Scientist: The target is the ribonuclease VapC from Actinomycetes.

Target sequence: MILLDTNVLIDYDLYRFDADVAYGASLLSRAELEFGIRAARTPEAIADRVQTLNRLDERFDWLPFDLESTRSYGIVASGARASGARLRGNDALIAAQAHRHGAAVMTANPDDFRPFDHLVRIVAPVAR

Starting minibinder sequence: SKLDKDGKLTEKAKEELKDEVLNIALLQMLQLIEEAKKGVPGVEAKKDELFEEFMQAFAEIDKQ

The predicted pose of the binder on its target:
Amino acid sequence: MILLDTNVLIDYDLYRFDADVAYGASLLSRAELEFGIRAARTPEAIADRVQTLNRLDERFDWLPFDLESTRSYGIVASGARASGARLRGNDALIAAQAHRHGAAVMTANPDDFRPFDHLVRIVAPVAR
Amino acid sequence: SKLDKDGKLTEKAKEELKDEVLNIALLQMLQLIEEAKKGVPGVEAKKDELFEEFMQAFAEIDKQ
């Protein structure tokens, strides 16, 4: 399975996906999209972001952040802090969920996940 | 250390606190999304309140 980061989900229609690969989406990304709707500064941006979320709701069963994900968080965060890397809070949670499921993370910004790449495989999306 | 010699938070410590605040806020939003699925009333207002609290917490950390 490949877990899609929020930035890939936002631009889902711009990327190609392999029909033979299982892709997932995190409930954490859905929570970020909810914050994104509220951070929007114009009615047009609000409407666009709500519509994007509605389309993704039809596409994905959002993966919950379960008890085992909290254990994986301890593992990935400790490893990154021990290496001196800065943890971006939401990236560490998504990496934890990927680690919990044995999944790779697909992200438009692989550098954000470099602190976790010894525990979680990181891949970039491919444009259409 | 989390404090500089003047007793103020370092920029690294501020960033770490903001990351923790974001994680807590995202987990709280997850709970509200689940409540909305169950038909709990007033959830959208609670999401708005959560967002405002999150923004205020960020501003407060920057003052430290």

Colleague: Structures and binding outcomes alike are computer predictions here, not measurements.

Scientist: What does Phe54Met, in the binder's second helix, do?

Colleague: Predicted affinity rises sharply, and this variant becomes the incumbent, the best design so far and the base for further mutations. The phenylalanine has no consistent contact with the target, whereas methionine rests against target Phe35, perhaps because its flexible chain can reach where a rigid ring cannot. Binder Leu22 also gains contact with that target ring. The gain comes even though binder Glu15 loses its salt bridge to target Arg86 and binder Leu27 leaves target Phe65.

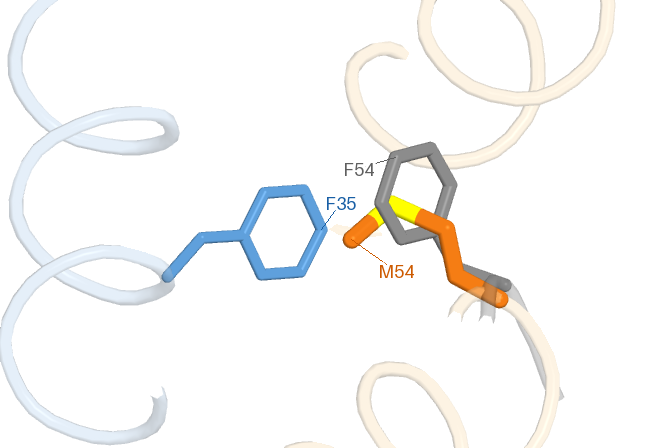
Phe54Met beside target Phe35, with the old side chain in gray, the new one in orange and the target residue in blue. In every panel, a dashed line is a polar contact in that particular model; the description keeps to bonds found in a majority of the models.

Scientist: And Phe51Trp, a turn earlier on the same helix?

Colleague: It is predicted to be very harmful, so the incumbent stays. Tryptophan touches the same target residues as phenylalanine: Phe35, Arg38 and Ala39. The contacts therefore don't explain the drop, though the larger double ring may fit that surface poorly.

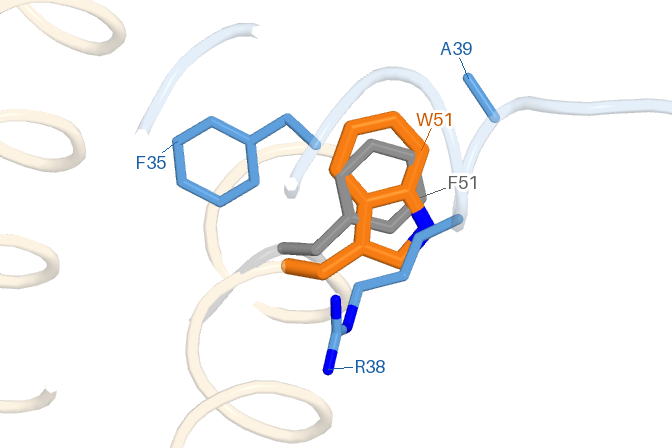
Phe51Trp with target Phe35, Arg38 and Ala39.

Scientist: How does Leu22Tyr, in the first helix, fare?

Colleague: Predicted affinity rises, and the incumbent now carries Leu22Tyr + Phe54Met. Leucine touches only target Phe35. Tyrosine keeps that contact, lies against target Glu32 and forms a hydrogen bond to it. A ring tipped with a hydroxyl seems well suited to a spot where an aromatic side chain and a carboxylate sit together.

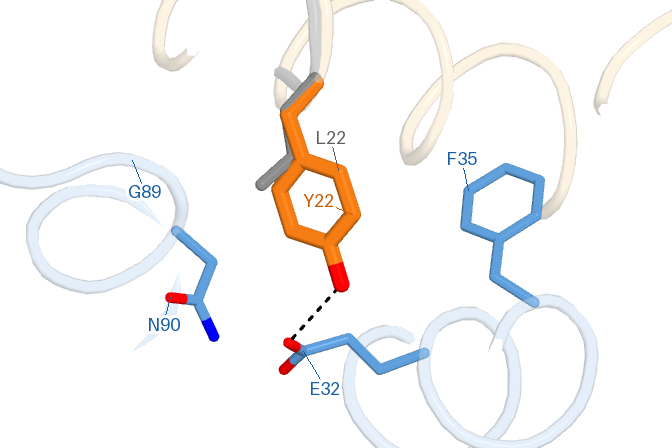
Leu22Tyr with target Glu32, Phe35, Gly89 and Asn90.

Scientist: What about Phe51Tyr, in the second helix?

Colleague: That is predicted to be harmless but no real gain, so Phe51 stays. Either ring lies against target Phe35, Arg38 and Ala39. Tyrosine preserves the shape of the six-membered ring, and its hydroxyl finds no hydrogen bond to the target, which may be why little changes.

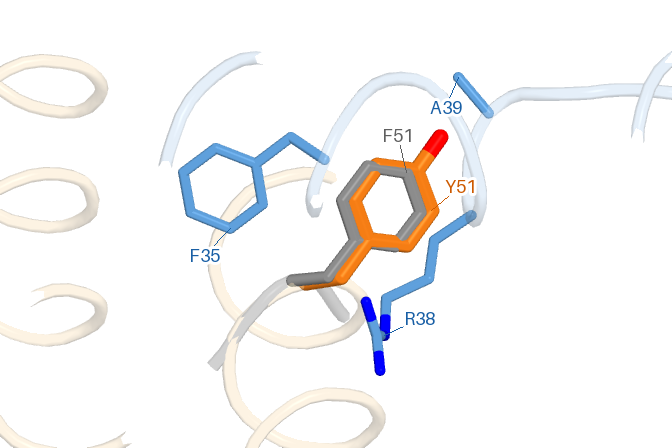
Phe51Tyr beside target Phe35, Arg38 and Ala39.

Scientist: What happens with Met29Glu, in the first helix?

Colleague: Predicted affinity falls, and the incumbent keeps Met29. Methionine spans target Ala31, Glu34 and Phe35. Glutamate still touches the alanine and the phenylalanine, but it brings a negative charge close to target Glu34, and binder Leu50 loses contact with target Phe35. Repulsion between the acids is a likely cost, as is putting a carboxylate against a nonpolar surface.

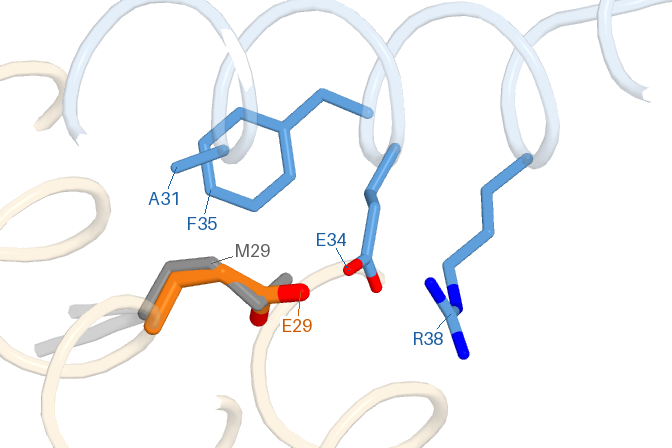
Met29Glu with target Ala31, Glu34, Phe35 and Arg38.

Scientist: And Asn23Ser, on that same helix?

Colleague: Predicted affinity holds about level, and the mutation is not kept. Asparagine forms hydrogen bonds to the target backbone at Gly89 and Asn90 and touches target Gly89 and Leu93. The shorter serine retains the Asn90 bond and the contact with Gly89. A small polar side chain appears to be enough for this target loop.

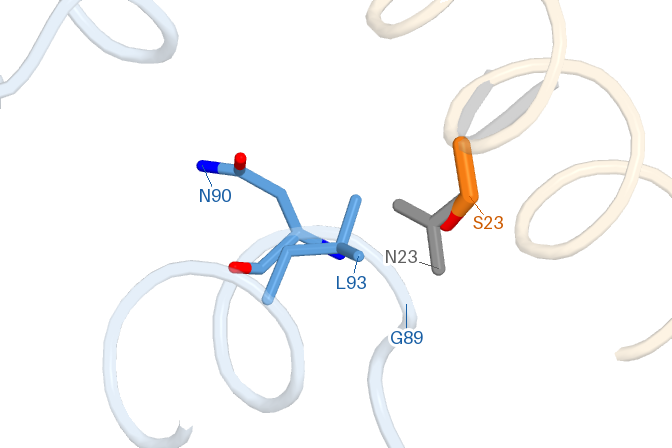
Asn23Ser near target Gly89, Asn90 and Leu93.

Scientist: What does Tyr22Val do at the neighboring position?

Colleague: It is predicted to be harmful, so Tyr22 remains. Valine touches target Gly89 but gives up tyrosine's hydrogen bond to target Glu32 and its packing against Glu32 and Phe35. Binder Asn23 also loses its bond to the backbone of target Asn90. Valine is probably too short to reach the tyrosine's partners, and its side chain cannot donate a hydrogen bond.

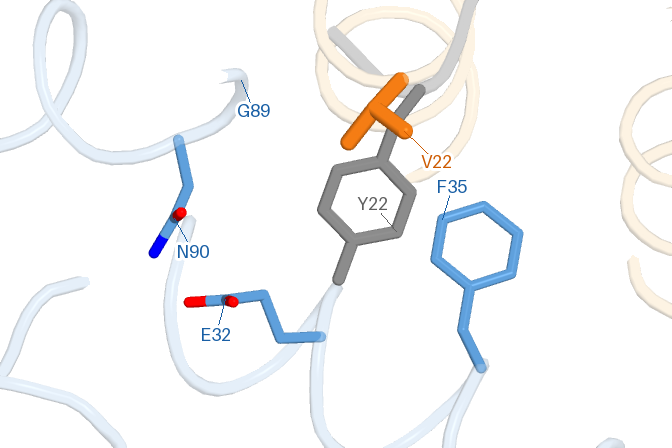
Tyr22Val with target Glu32, Phe35, Gly89 and Asn90.

Scientist: How about Leu50Met, in the second helix?

Colleague: Predicted affinity falls, and the incumbent is unchanged. Both side chains sit against target Phe35, and the one contact lost is elsewhere, between binder Asn23 and target Gly89. That hardly explains the result, though branched leucine may fill this space more snugly than methionine.

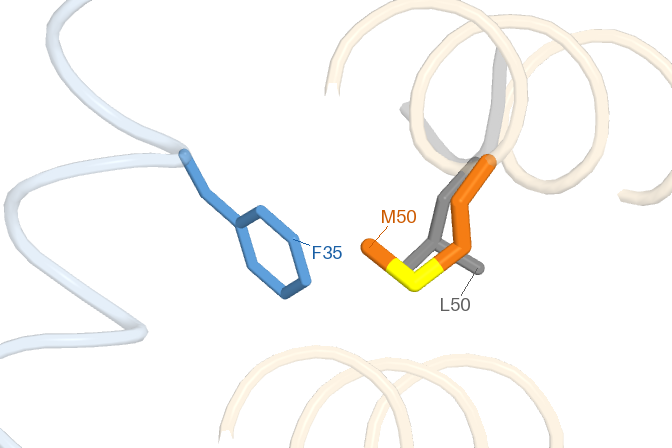
Leu50Met beside target Phe35.

Scientist: And Ala57Arg, farther along that helix?

Colleague: The mutation is predicted to be harmless, without displacing the incumbent. Neither alanine nor arginine makes lasting contact with the target, so the added charge presumably has nothing to pair with. Elsewhere, a backbone hydrogen bond appears between binder Glu15 and target Arg86, with no evident benefit.

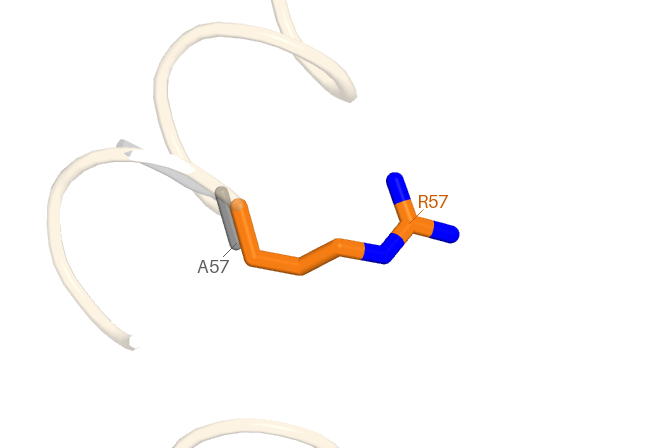
Ala57Arg, with no target residue near enough to be drawn.

Scientist: What comes of Glu44Trp, early in the second helix?

Colleague: Predicted affinity falls steeply, and Glu44 stays. The glutamate forms a salt bridge with target Arg38, although it also lies near the like charge of target Glu34. With tryptophan, the binder cannot be placed reliably on the target, so there are no new contacts to interpret. Losing the charge pair or adding bulk could be responsible.

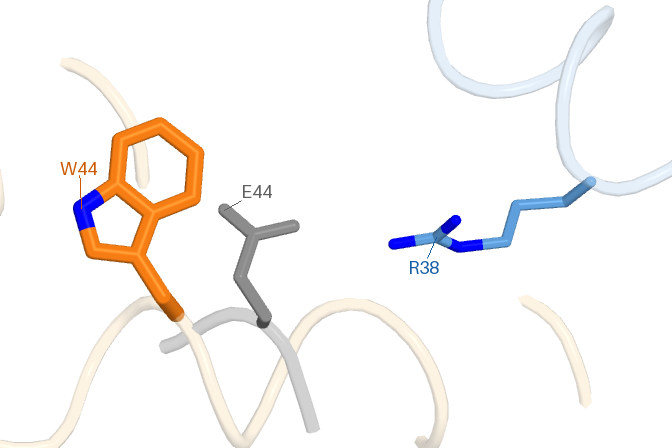
Glu44Trp with target Arg38.

Scientist: Back in the first helix, what about Tyr22Arg?

Colleague: This one is predicted to be harmful, and the incumbent keeps its tyrosine. In principle arginine could pair with target Glu32, but it settles on no target residue. The hydrogen bond to Glu32 is gone, along with the packing against it and target Phe35. A complementary charge apparently cannot replace a well-seated ring here.

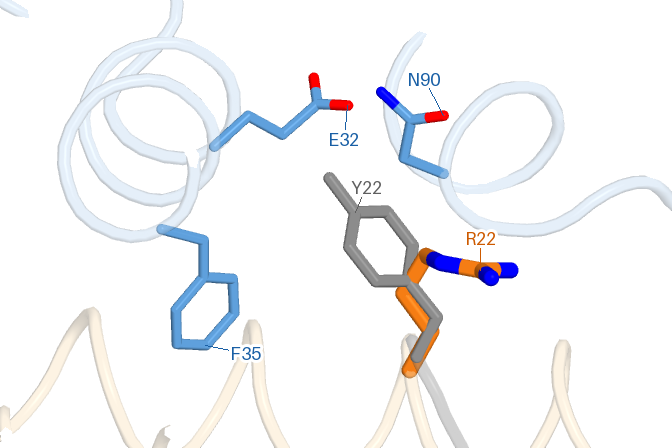
Tyr22Arg near target Glu32, Phe35 and Asn90.

Scientist: How does Glu44Tyr, in the second helix, compare with the incumbent?

Colleague: It is predicted to be very harmful and is set aside. Tyrosine cannot reproduce the glutamate's salt bridge to target Arg38, and the modelled binding arrangement is too uncertain to describe. Two aromatic replacements behaving alike suggest that this position needs the acid, has little room for a ring, or both.

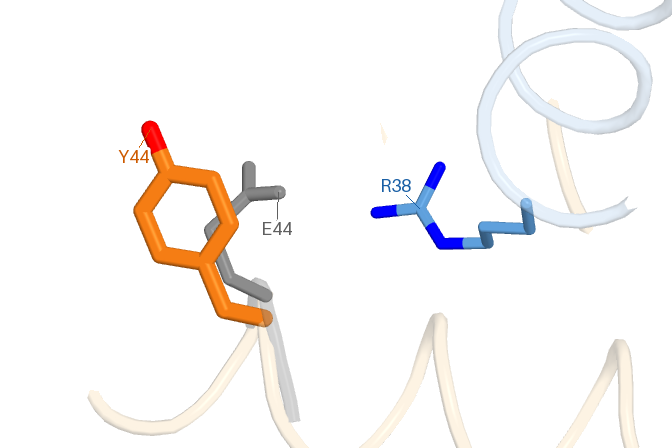
Glu44Tyr, with the variant laid onto the earlier design's pose beside target Arg38.

Scientist: And Phe51Leu, on the same helix?

Colleague: Predicted affinity falls a long way, so Phe51 is retained. Leucine still touches target Phe35, Arg38 and Ala39, but binder Tyr22 and Met54 both lose contact with target Phe35. Binder Lys47 is no longer near the like charge of target Arg30, which evidently doesn't compensate. Since tyrosine is tolerated and tryptophan is not, a single flat ring may be the shape that best supports the surrounding packing.

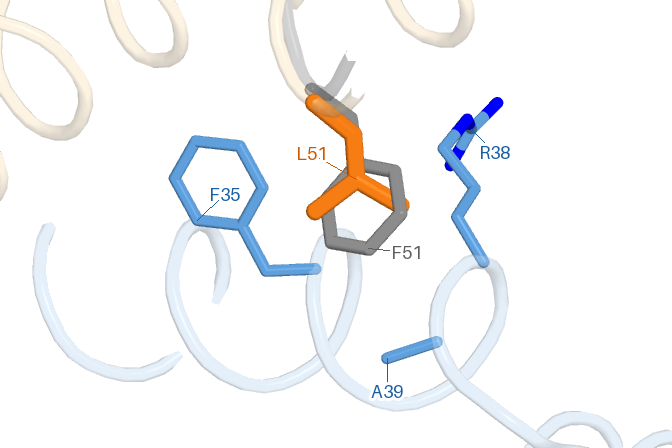
Phe51Leu with target Phe35, Arg38 and Ala39.

Scientist: What does Lys47Val do, one turn earlier?

Colleague: There is a large fall in predicted affinity, and the incumbent stands. Lysine lies along target Glu34 and Arg38 and forms a salt bridge with that glutamate. Valine keeps only the Arg38 contact. The lysine's reach and charge pairing seem to be worth much more than any repulsion from nearby target Arg30.

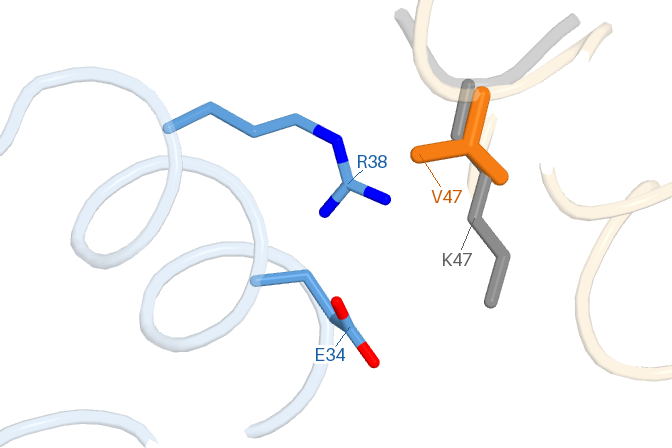
Lys47Val beside target Glu34 and Arg38.

Scientist: What about Ile33Lys, in the first helix?

Colleague: It is predicted to be severely harmful, so Ile33 stays. Isoleucine rests on target Ala31, a small nonpolar contact, while the lysine variant yields no trustworthy picture of the complex. One possible reason is the cost of taking a charged group out of water and setting it against that surface.

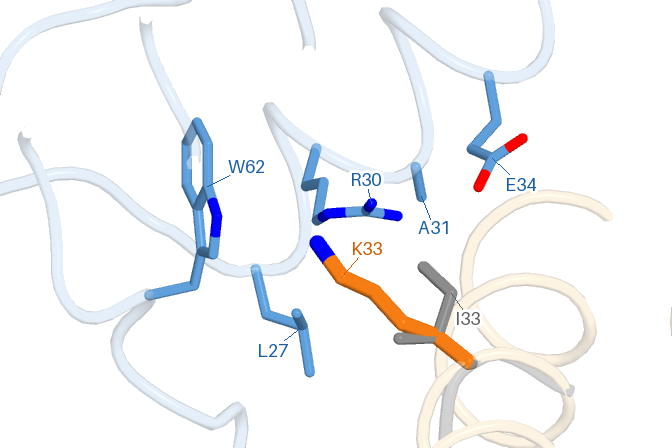
Ile33Lys, with the variant laid onto the earlier design's pose near target Leu27, Arg30, Ala31, Glu34 and Trp62.

Scientist: And Asp48Phe, in the second helix?

Colleague: Predicted affinity falls, and the mutation is dropped. Aspartate makes a salt bridge with target Arg38, whereas phenylalanine simply leans against that arginine. Aromatic rings can interact well with arginine, but at this position an opposite charge appears to serve better.

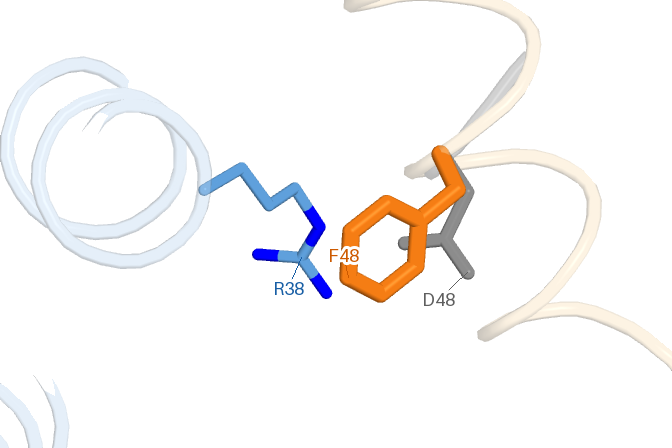
Asp48Phe beside target Arg38.

Scientist: How does Glu15Trp, early in the first helix, turn out?

Colleague: Predicted affinity is essentially unchanged, and so is the incumbent. The glutamate only grazes target Arg86, while tryptophan lies against target Arg88. Meanwhile binder Asp19 loses contact with target Gly89, binder Asn23 loses its bond to that glycine's backbone, and binder Leu26 leaves target Asn90. The new contact and these losses may roughly cancel.

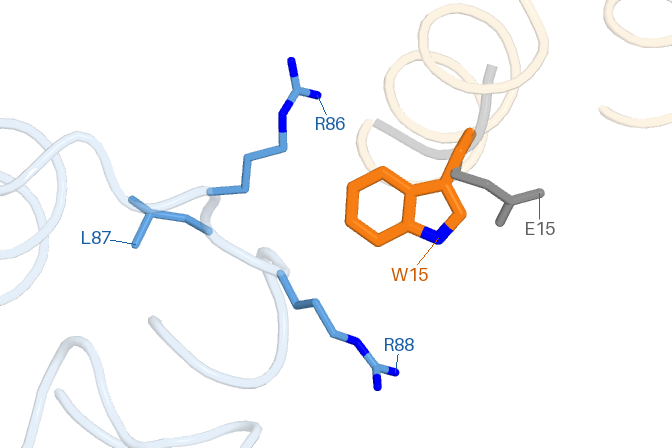
Glu15Trp with target Arg86, Leu87 and Arg88.

Scientist: What of Leu26Ile, in the middle of that helix?

Colleague: It is predicted to be harmless, with no advantage, so Leu26 stays. Isoleucine keeps leucine's contacts with target Ala31, Glu32 and Phe35 and loses the one with target Asn90. Covering the target helix with a nonpolar side chain of this size seems to matter more than the exact branching.

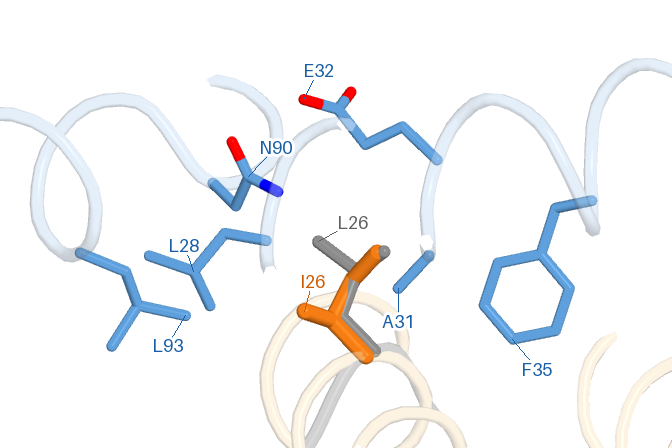
Leu26Ile among target Leu28, Ala31, Glu32, Phe35, Asn90 and Leu93.

Scientist: And Leu30Ala, one turn farther on?

Colleague: That is predicted to be helpful, and the variant becomes the incumbent. Leucine touches target Leu27 and Leu28, and alanine keeps only the first. However, binder Leu27 now meets target Phe65, binder Ile33 reaches target Glu34, and binder Glu34 rests on target Leu27. The smaller side chain may let this stretch of helix settle closer, so that its neighbors make the contacts.

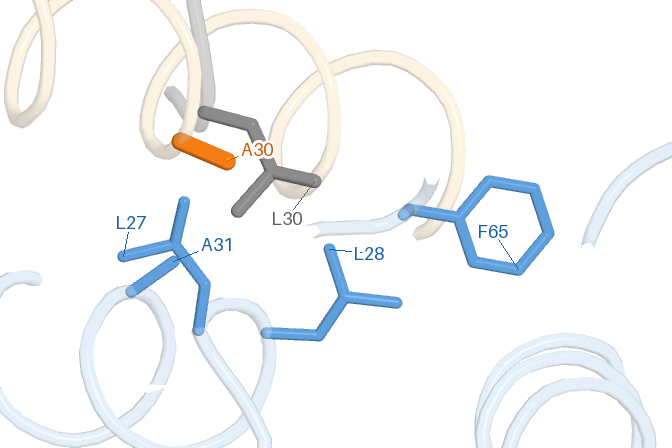
Leu30Ala with target Leu27, Leu28, Ala31 and Phe65.

Scientist: Which design is best overall?

Colleague: The one carrying Leu22Tyr + Leu30Ala + Phe54Met. Its predicted affinity is far above that of the starting design, and its interface is modelled with confidence.

Final sequence: SKLDKDGKLTEKAKEELKDEVYNIALLQMAQLIEEAKKGVPGVEAKKDELFEEMMQAFAEIDKQ

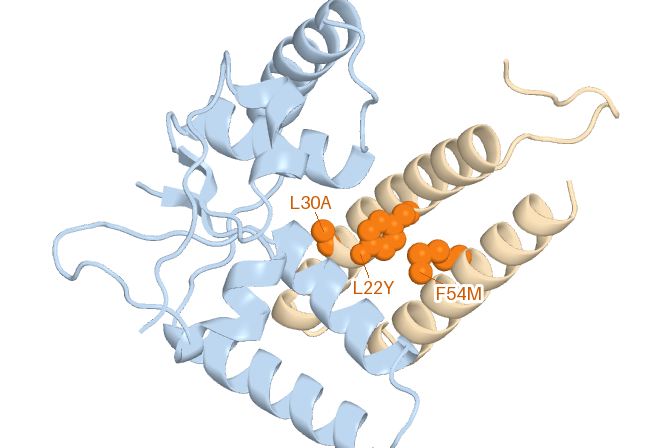
The whole final complex, with the target in pale blue, the binder in pale orange and the side chains that differ from the start as orange spheres.

Scientist: So what does this target want from a binder?

Colleague: The predictions favor a close-fitting, largely nonpolar cradle around target Phe35, built from binder Tyr22, Ala25, Leu26 and Met29 on the first helix and Leu50, Phe51 and Met54 on the second. Position 51 does best with a single aromatic ring, 54 with methionine over phenylalanine, and 50 with leucine over methionine. At 22, tyrosine combines packing with a hydrogen bond to target Glu32. Near target Leu27 and Ala31, the preference is for a small residue at binder position 30 and a nonpolar one at 33.

They also favor matched charges beside that cradle: acids at binder positions 44 and 48 for target Arg38, and lysine at 47 for target Glu34. Binder positions 15, 23, 26 and 57 look more forgiving, though each is judged on just one replacement.

The changes predicted to weaken binding are a charged residue at 22, 29 or 33, a short side chain at 22, tryptophan or leucine at 51, and the exchange of a salt bridge at 44, 47 or 48 for an uncharged, greasier side chain.